Side-chain replacements in an antibody Fv designed against a methyltransferase DNA-binding domain

The target was a methylated-DNA-[protein]-cysteine S-methyltransferase DNA binding domain-containing protein from Acidobacteriota.

Target sequence: MKALRLPSEALAERIREAVRRVPAGFVATYGDIARAVHPRCSPRQVGWALRRAPDGLGLPWHRILAAGGRIALPGEAGLEQRMRLETEGVRFAGRRVRIEEHRYQEL

Starting Fv, numbered sequentially along each chain: VH: QVQLVQSGAEVKKPGSSVKVSCKASGGKFRRYFISWVRQAPGQGLEWMGGIILLLKKENYAQKFQGRVTITADESTSTAYMELSSLRSEDTAVYYCARHQYSWDDTDETDIWGQGTMVTVSS VL: DIQMTQSPSTLSASVGDRVTITCRASQSVKYLLAWYQQKPGKAPKLLIYKADNLQSGVPSRFSGSGSGTEFTLTISSLQPDDFATYYCQQDPLFSATFGGGTKVEIK

Modelled complex:
């Protein structure tokens, strides 16, 4: 049985801080955040930290996308993510964000 | 198919309030944007405000801030617009309209209610 | 609130004419602009959303263009059914200002 590699609470907070740096109108991938965190973490750990964030933090979780600008969240959560991004002026081509136009470069 | 059915015409005195209902049939009401738009006789369209149900977020045109309240009841699939402190210039047809965004982009359809005439006269 | 200035307010045209209507926003709305058609006694009908996307069931003679602060609706060859009033609207997901309207009349 393999142990699940969950982030420590300290790592989760570093992940959330990196996510907070992505401004409105911009996006990043889970991989972008994972590479910006020191020590480096995995995209899965980024996803876990975002899903487990305490309510009321105002975290811009909706600005974090799967590879190629895909919304990975299913159902109503994915619809909410799209709505939040569109109200911030983020452009889509079909189901994908036009990531070359919106990718945040300063992580 | 989705339909929006509004409450009937109303005649009101200045200083009173009116509450117009907009009942959705069909569709997934929780996923709706509901906008309220009015049109005075012979005039253009005027957006009053709206509610995004998934975000639980209301927004109002600055002109109506403080006089308009937009709410929704998910159990009855009904949105409401209440306009207070009515004046004669509030005489208009009031519309509700729904936007539903499909995350697969196959159907971004605008659906409008039939309109509700509100007449404000002394 | 963003102000939407629509021109012309009235336009006289003949069947077969190319008609162009302009909408100017007081500040950038990016591509979040819609066009509506309204006939007397009827609710508005959506023609174009997100600047240049044709709504399902709308004839291909209608097209939209523009971004930022300046937008156009074009009817490539005016038909009898097209005599109506046209409105632009800033359409972020939950707030929207309409232009003043353009009445297209028979010449």
């Amino acid at each position: 049985m393999k142990a699940l590699r969950l982030p420590s609470e300290a790592l989760a907070e570093r992940i959330r801080e990196a996510v907070r740096r992505v401004p409105a109108g911009f996006v990043a991938t889970y991989g972008d955040i994972a590479r910006a965190v020191h020590p480096r973490c995995s995209p899965r750990q980024v996803g876990w930290a975002l899903r487990r964030a305490p309510d009321g933090l105002g975290l811009p979780w909706h600005r974090i996308l799967a590879a190629g600008g895909r919304i990975a969240l299913p159902g109503e959560a994915g619809l909410e993510q799209r709505m939040r991004l569109e109200t911030e002026g983020v452009r889509f081509a079909g189901r994908r964000v036009r990531i070359e136009e919106h990718r945040y470069q300063e992580l | 198919q989705v339909q929006l059915v509004q409450s009937g015409a109303e005649v009101k005195k200045p200083g009173s309030s009116v509450k117009v209902s907009c009942k959705a049939s069909g569709g997934k009401f929780r996923r709706y944007f509901i906008s309220w738009v009015r049109q005075a006789p012979g005039q253009g369209l005027e957006w009053m405000g709206g509610i995004i149900l998934l975000l639980k977020k209301e927004n109002y045109a600055q002109k109506f801030q403080g006089r308009v309240t937009i709410t929704a009841d998910e159990s009855t699939s009904t949105a409401y617009m209440e306009l207070s402190s009515l004046r004669s210039e509030d005489t208009a047809v009031y519309y509700c309209a729904r936007h539903q965004y499909s995350w697969d982009d196959t159907d971004e359809t605008d659906i409008w209610g039939q309109g509700t005439m509100v007449t404000v006269s002394s | 609130d963003i102000q939407m200035t629509q021109s012309p307010s009235t336009l006289s045209a003949s069947v077969g004419d190319r008609v162009t209507i302009t909408c100017r926003a007081s500040q950038s709305v990016k591509y979040l602009l819609a066009w509506y058609q309204q006939k007397p006694g009827k609710a508005p009908k959506l023609l174009i959303y997100k600047a240049d996307n044709l709504q399902s069931g709308v004839p291909s003679r209608f097209s939209g263009s523009g971004s930022g602060t300046e937008f156009t609706l074009t009817i490539s060859s005016l038909q009898p059914d097209d005599f109506a009033t046209y409105y632009c609207q800033q359409d972020p997901l939950f707030s929207a200002t309409f232009g003043g309207g353009t009445k297209v009349e028979i010449k």

All structures and outcomes reported here came from computation, and no affinity was measured.

In trial 1, VH R30P was predicted to impair binding. The arginine, in CDR-H1, had formed a salt bridge with target E76, and the variant could not be placed reliably on the target. Proline carries no charge and restricts the backbone, and either property may have mattered.

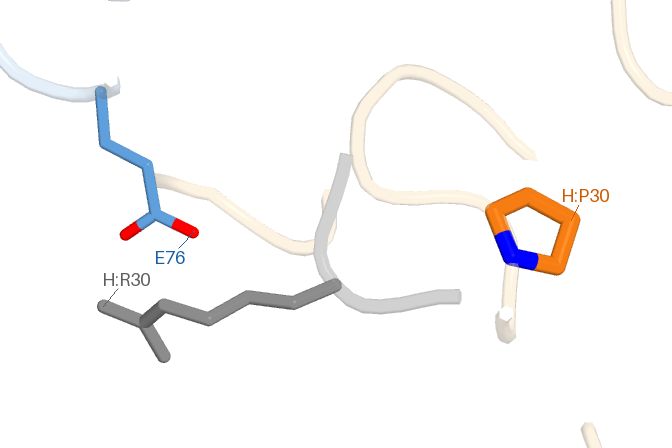
VH R30P near target E76, with the variant overlaid on the earlier pose, the old side chain in gray, the new one in orange and target residues in blue. These views use one predicted model apiece and draw its polar contacts as dashes; the text counts only contacts that most of the models share.

Trial 2 combined VH F33Y and VH L55N and gave a poorer predicted binder. VH F33 had made no consistent contact, whereas VH L55, in CDR-H2, had rested against E80 and R84 on a target helix. The variant's binding mode was uncertain, and the two effects could not be separated.

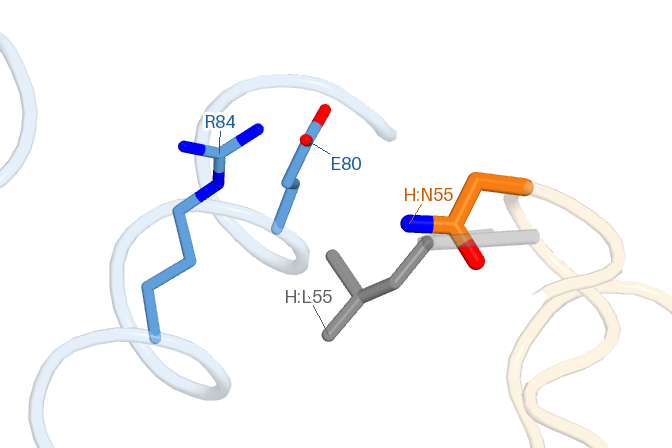
VH L55N beside target E80 and R84.

VL Y31W and VL L93E, tested together in trial 3, were predicted to impair binding and left no dependable model of the complex. VL Y31, in CDR-L1, had lain against target V90 and R91 and hydrogen-bonded to the V90 backbone. VL L93, in CDR-L3, had packed against target E86 and T87, so a glutamate there may have been repelled by E86.

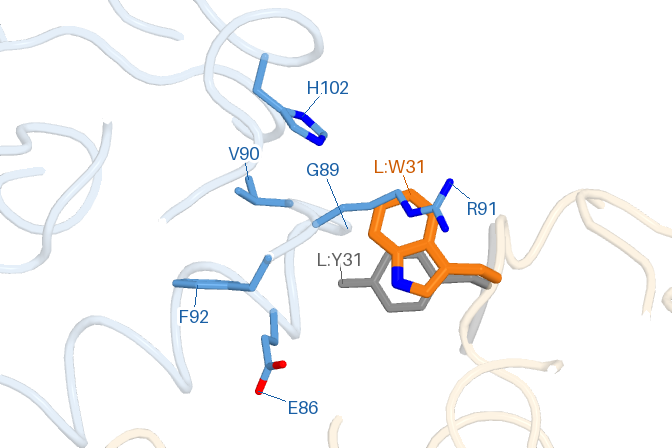
VL Y31W overlaid on the earlier pose, near target E86, G89, V90 and R91.

Trial 4 tested VH L55N alone, which was also a poorer predicted binder with no well-defined placement. This replacement was therefore harmful even without VH F33Y. Leucine can cover the nonpolar stems of target E80 and R84, which the polar asparagine probably did less well.

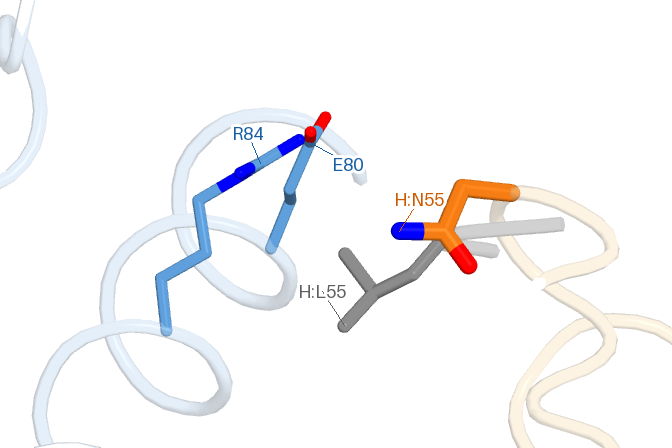
VH L55N overlaid on the earlier pose, with target E80 and R84.

In trial 5, VH L55Y with VH Y101D was predicted to impair binding, and the docking was again uncertain. The first replacement put a bulkier ring where leucine had met target E80 and R84. The second exchanged a CDR-H3 tyrosine that had packed against target E86 for a residue of the same charge as E86. Crowding and repulsion were both plausible causes.

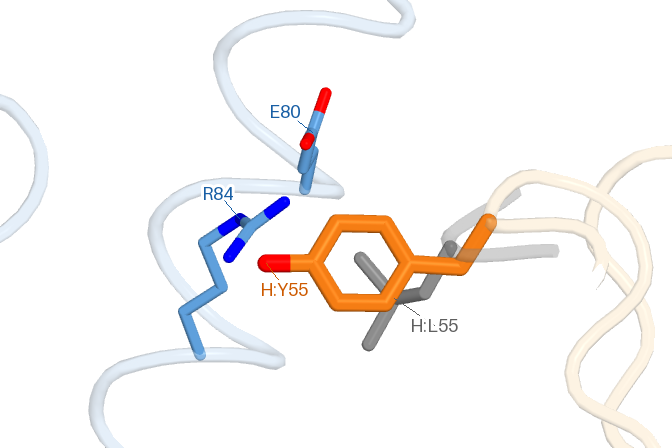
VH L55Y overlaid on the earlier pose, with target E80 and R84.

Trial 6 paired VH W103E with VL Y31K and produced a poorer predicted binder. VH W103 had only grazed target R82 and R95, while the lysine introduced a positive charge where tyrosine had contacted target R91. Without a trustworthy model of the complex, neither replacement could be singled out.

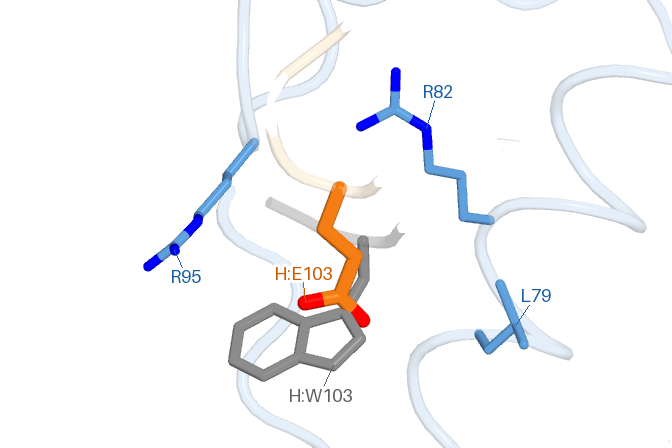
VH W103E near target L79, R82 and R95.

VL Y31L and VL L93D, in trial 7, were predicted to impair binding, with no reliable orientation found. Leucine lacked the tyrosine's hydroxyl, and aspartate, like glutamate in trial 3, placed an acid at a position that had touched target E86.

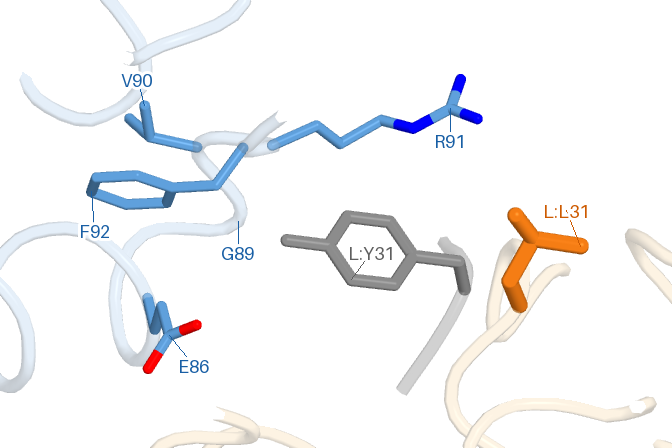
VL Y31L near target E86, G89, V90 and R91.

In trial 8, VL Y31P left predicted binding essentially unchanged, and the starting design remained the baseline. Proline lost the hydrogen bond and packing with target V90 and only brushed R91. The tyrosine's contacts thus appeared dispensable, which cast suspicion on the accompanying acidic replacements in trials 3, 6 and 7, although none was tested alone.

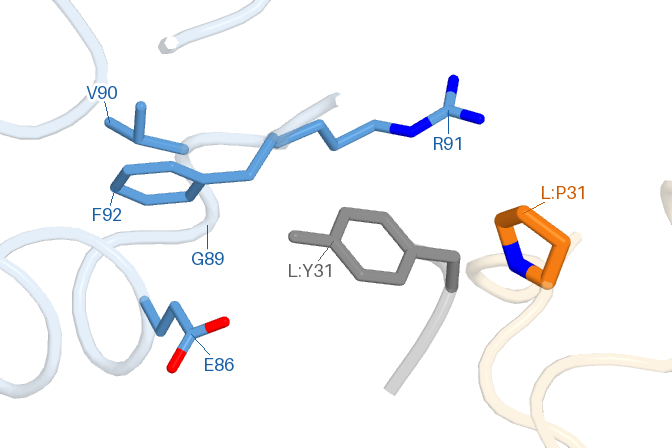
VL Y31P near target G89, V90 and R91.

Trial 9 introduced VL P92L, which was predicted to improve binding greatly and became the baseline. The CDR-L3 proline had made no lasting contact, whereas leucine packed against target E88. The Fv also shifted on the target, bringing VH W103 against R82 and M83, and VL L32 against T87. The gain probably reflected this wider reseating, perhaps permitted by a freer loop backbone, as well as the leucine's own contact.

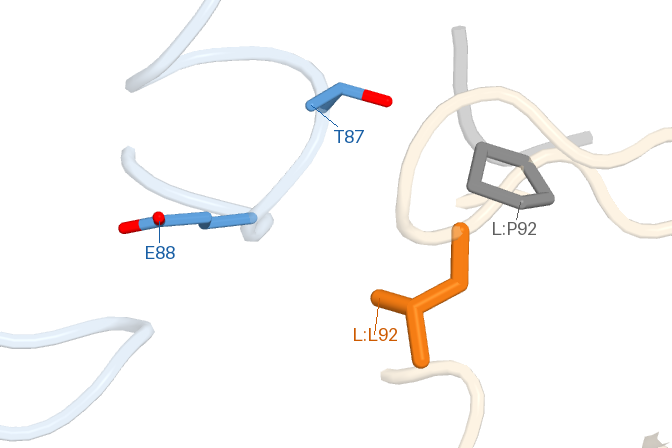
VL P92L with target T87 and E88, the earlier binder overlaid on the new pose.

VL L32I, in trial 10, gave a poorer predicted binder. Leucine had reached both target T87 and G89, but isoleucine retained only G89. Since the two are isomers, shape was the likely cause, with isoleucine branching closer to the backbone.

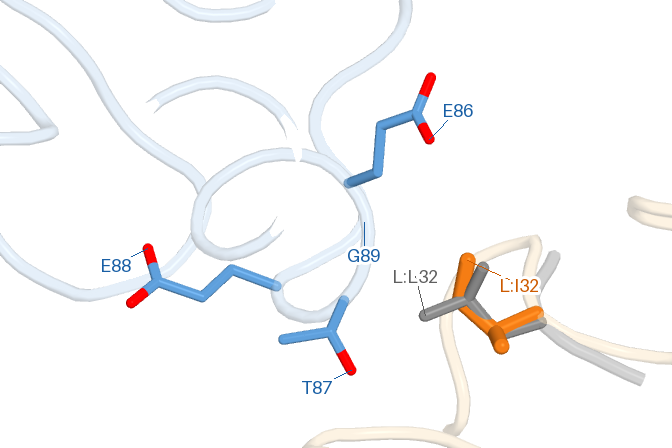
VL L32I near target E86, T87, E88 and G89.

In trial 11, VL L93N was predicted to improve binding and was carried into the baseline. The position kept its main-chain hydrogen bonding to target T87 and gave up the leucine's packing against E88. A neutral polar group may have suited this acidic surface, but no new contact accounted for the gain.

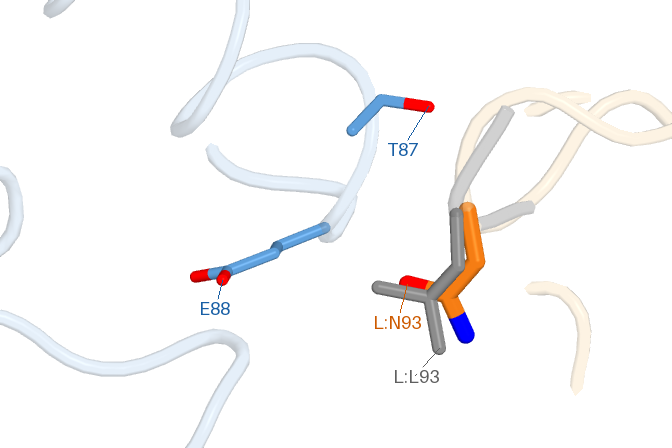
VL L93N beside target T87 and E88.

Trial 12 combined VH R30E with VH S102Q and was predicted to impair binding. The salt bridge from VH R30 to target E76 gave way to two neighboring negative charges, and VH R31 also lost its salt bridge to E76. In CDR-H3, the glutamine did not maintain the backbone hydrogen bond from VH S102 to target R82. The charge reversal was a likely contributor, consistent with trial 1, but was not isolated.

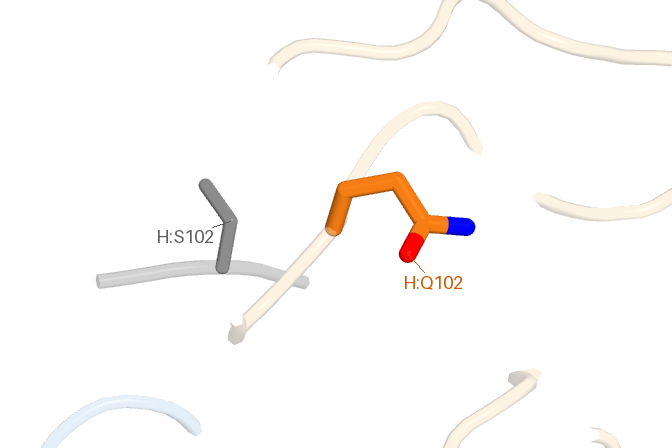
VH S102Q, with the earlier binder overlaid on the new pose and no target residue close enough to draw.

VL N93S, in trial 13, was a poorer predicted binder. Serine preserved the same main-chain hydrogen bonding to target T87, so the contacts did not explain the difference. Polarity alone seemed insufficient, and asparagine may have better supported the loop's conformation.

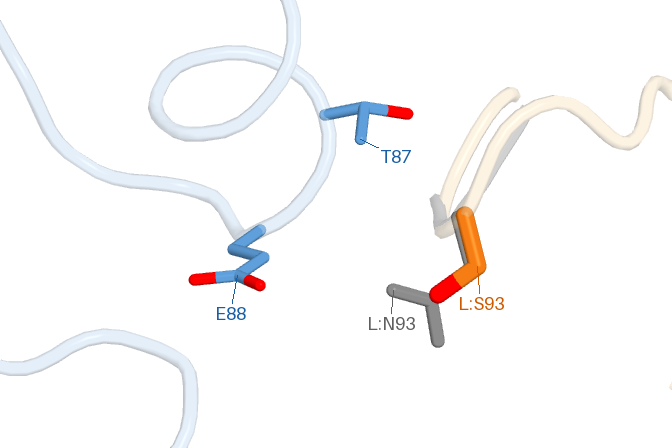
VL N93S beside target T87 and E88.

In trial 14, VH W103N made little difference to predicted binding and was not retained. Tryptophan had packed against target L79, while asparagine only skimmed L79 and R82. The large ring apparently contributed less than its size suggested.

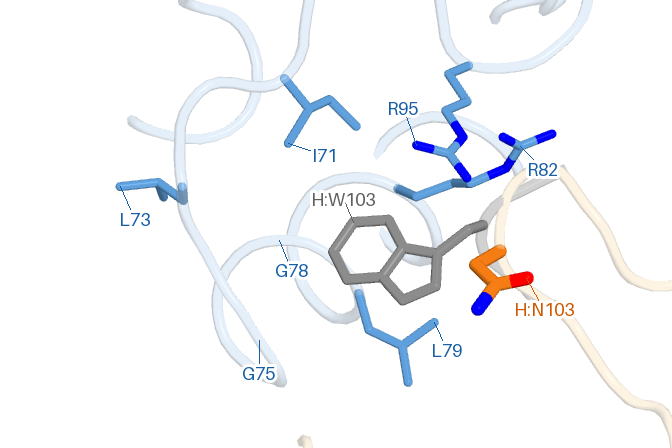
VH W103N near target G78, L79, R82 and R95.

Trial 15 introduced VL Y31H and VL L32R, which together were predicted to improve binding and entered the baseline. Histidine kept the tyrosine's packing against target R91. Arginine gave up the leucine's contact with T87, retained G89, and reached E86, packing against it and forming a salt bridge. That charge pairing was the most evident explanation, although neither replacement was tested separately.

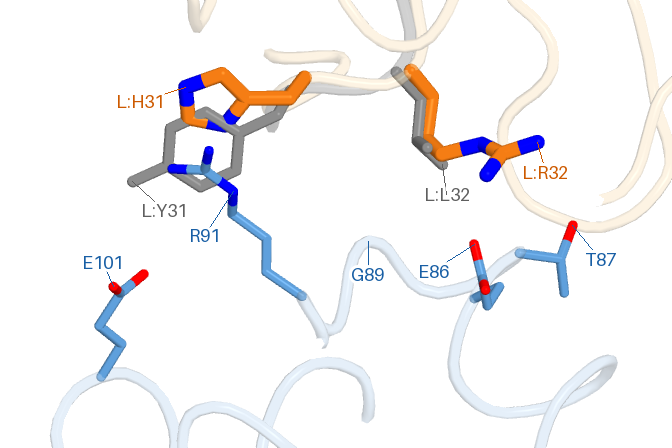
VL L32R and VL Y31H with target E86, T87, G89 and R91.

With VH W103Y, in trial 16, predicted binding stayed about level, and the baseline was kept. Tryptophan had by then packed against target L79, R82 and M83 and made a backbone hydrogen bond to R82, whereas tyrosine made only slight contact with R82. As in trial 14, the position tolerated a smaller neutral residue despite the lost contacts.

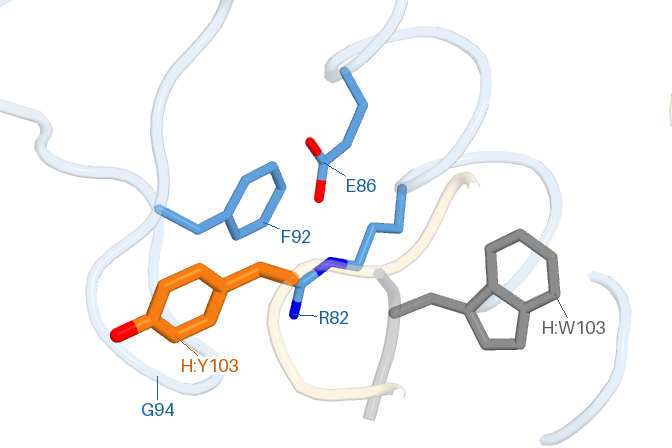
VH W103Y near target R82, E86, F92 and G94, the earlier binder overlaid on the new pose.

In trial 17, VL R32S with VL L92H yielded a much poorer predicted binder that could not be docked with confidence. Serine was too short and lacked the charge to reproduce the salt bridge with target E86. VL L92 had only lightly touched target T87, E88 and G89 in this baseline, but its introduction had reseated the Fv in trial 9. Either replacement, or both, could have caused the large decline.

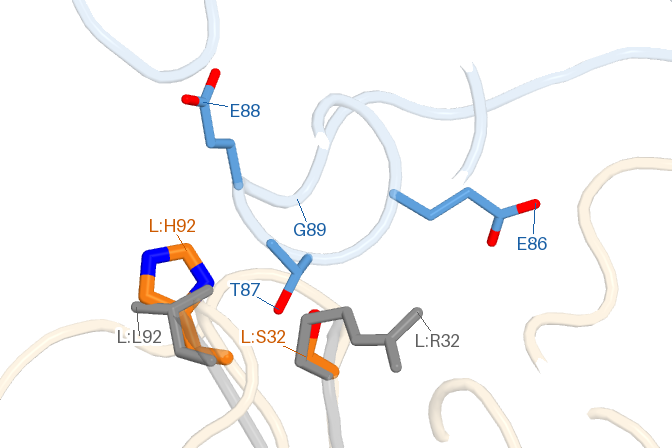
VL R32S and VL L92H overlaid on the earlier pose, with target E86, T87, E88 and G89.

Trial 18 applied VH L55N to the current baseline, where it was again predicted to impair binding. Asparagine formed a hydrogen bond with target E80 in place of the leucine's packing. New contacts appeared between VH L54 and target E80, VH Y101 and target E86, and VH W103 and target G78, but VH R31 lost its salt bridge to E76. The added contacts apparently did not compensate for these losses.

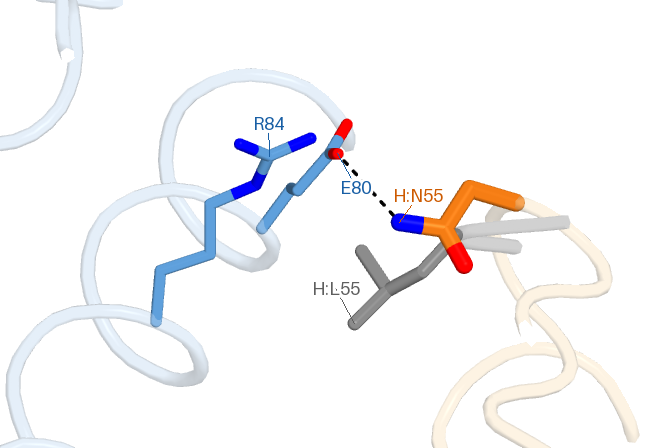
VH L55N beside target E80 and R84.

The best design was that of trial 15, carrying VL Y31H, L32R, P92L and L93N with VH unchanged. It was a far better predicted binder than the starting Fv, and its interface was modelled with confidence.

Final sequence: VH: QVQLVQSGAEVKKPGSSVKVSCKASGGKFRRYFISWVRQAPGQGLEWMGGIILLLKKENYAQKFQGRVTITADESTSTAYMELSSLRSEDTAVYYCARHQYSWDDTDETDIWGQGTMVTVSS VL: DIQMTQSPSTLSASVGDRVTITCRASQSVKHRLAWYQQKPGKAPKLLIYKADNLQSGVPSRFSGSGSGTEFTLTISSLQPDDFATYYCQQDLNFSATFGGGTKVEIK

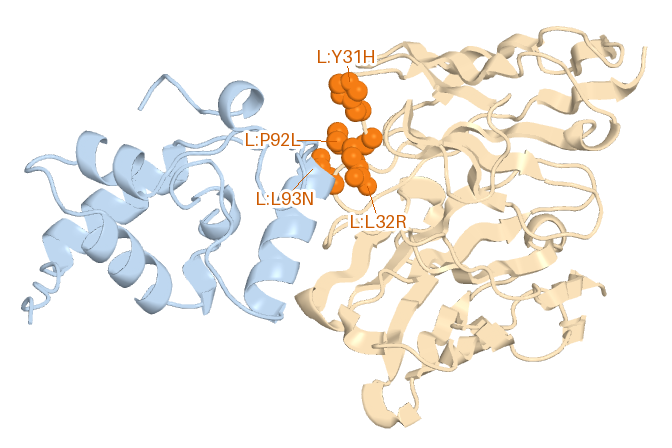
The final complex, with the target in pale blue, the Fv in pale orange and side chains that differ from the start as orange spheres.

Overall, the predictions favored positive charges facing the target's glutamates, with VH R30 and VH R31 at E76, and VL R32 and VL K50 at E86. Between these sites, nonpolar VH I52, VH L54, VH L55 and VL F94 covered the helix face formed by target L79, E80, M83 and R84, although among them only VH L55 was varied. Near target T87 and E88, the predictions favored leucine over proline at VL 92, and asparagine over leucine or serine at VL 93, whose backbone bonded to T87. VL 31 and VH 103 were more permissive. Replacements to avoid were proline at VH 30, asparagine at VH 55 and isoleucine at VL 32. On the weaker evidence of paired replacements, the predictions also disfavored acidic residues facing target E76 or E86, and giving up VL R32 and VL L92 together.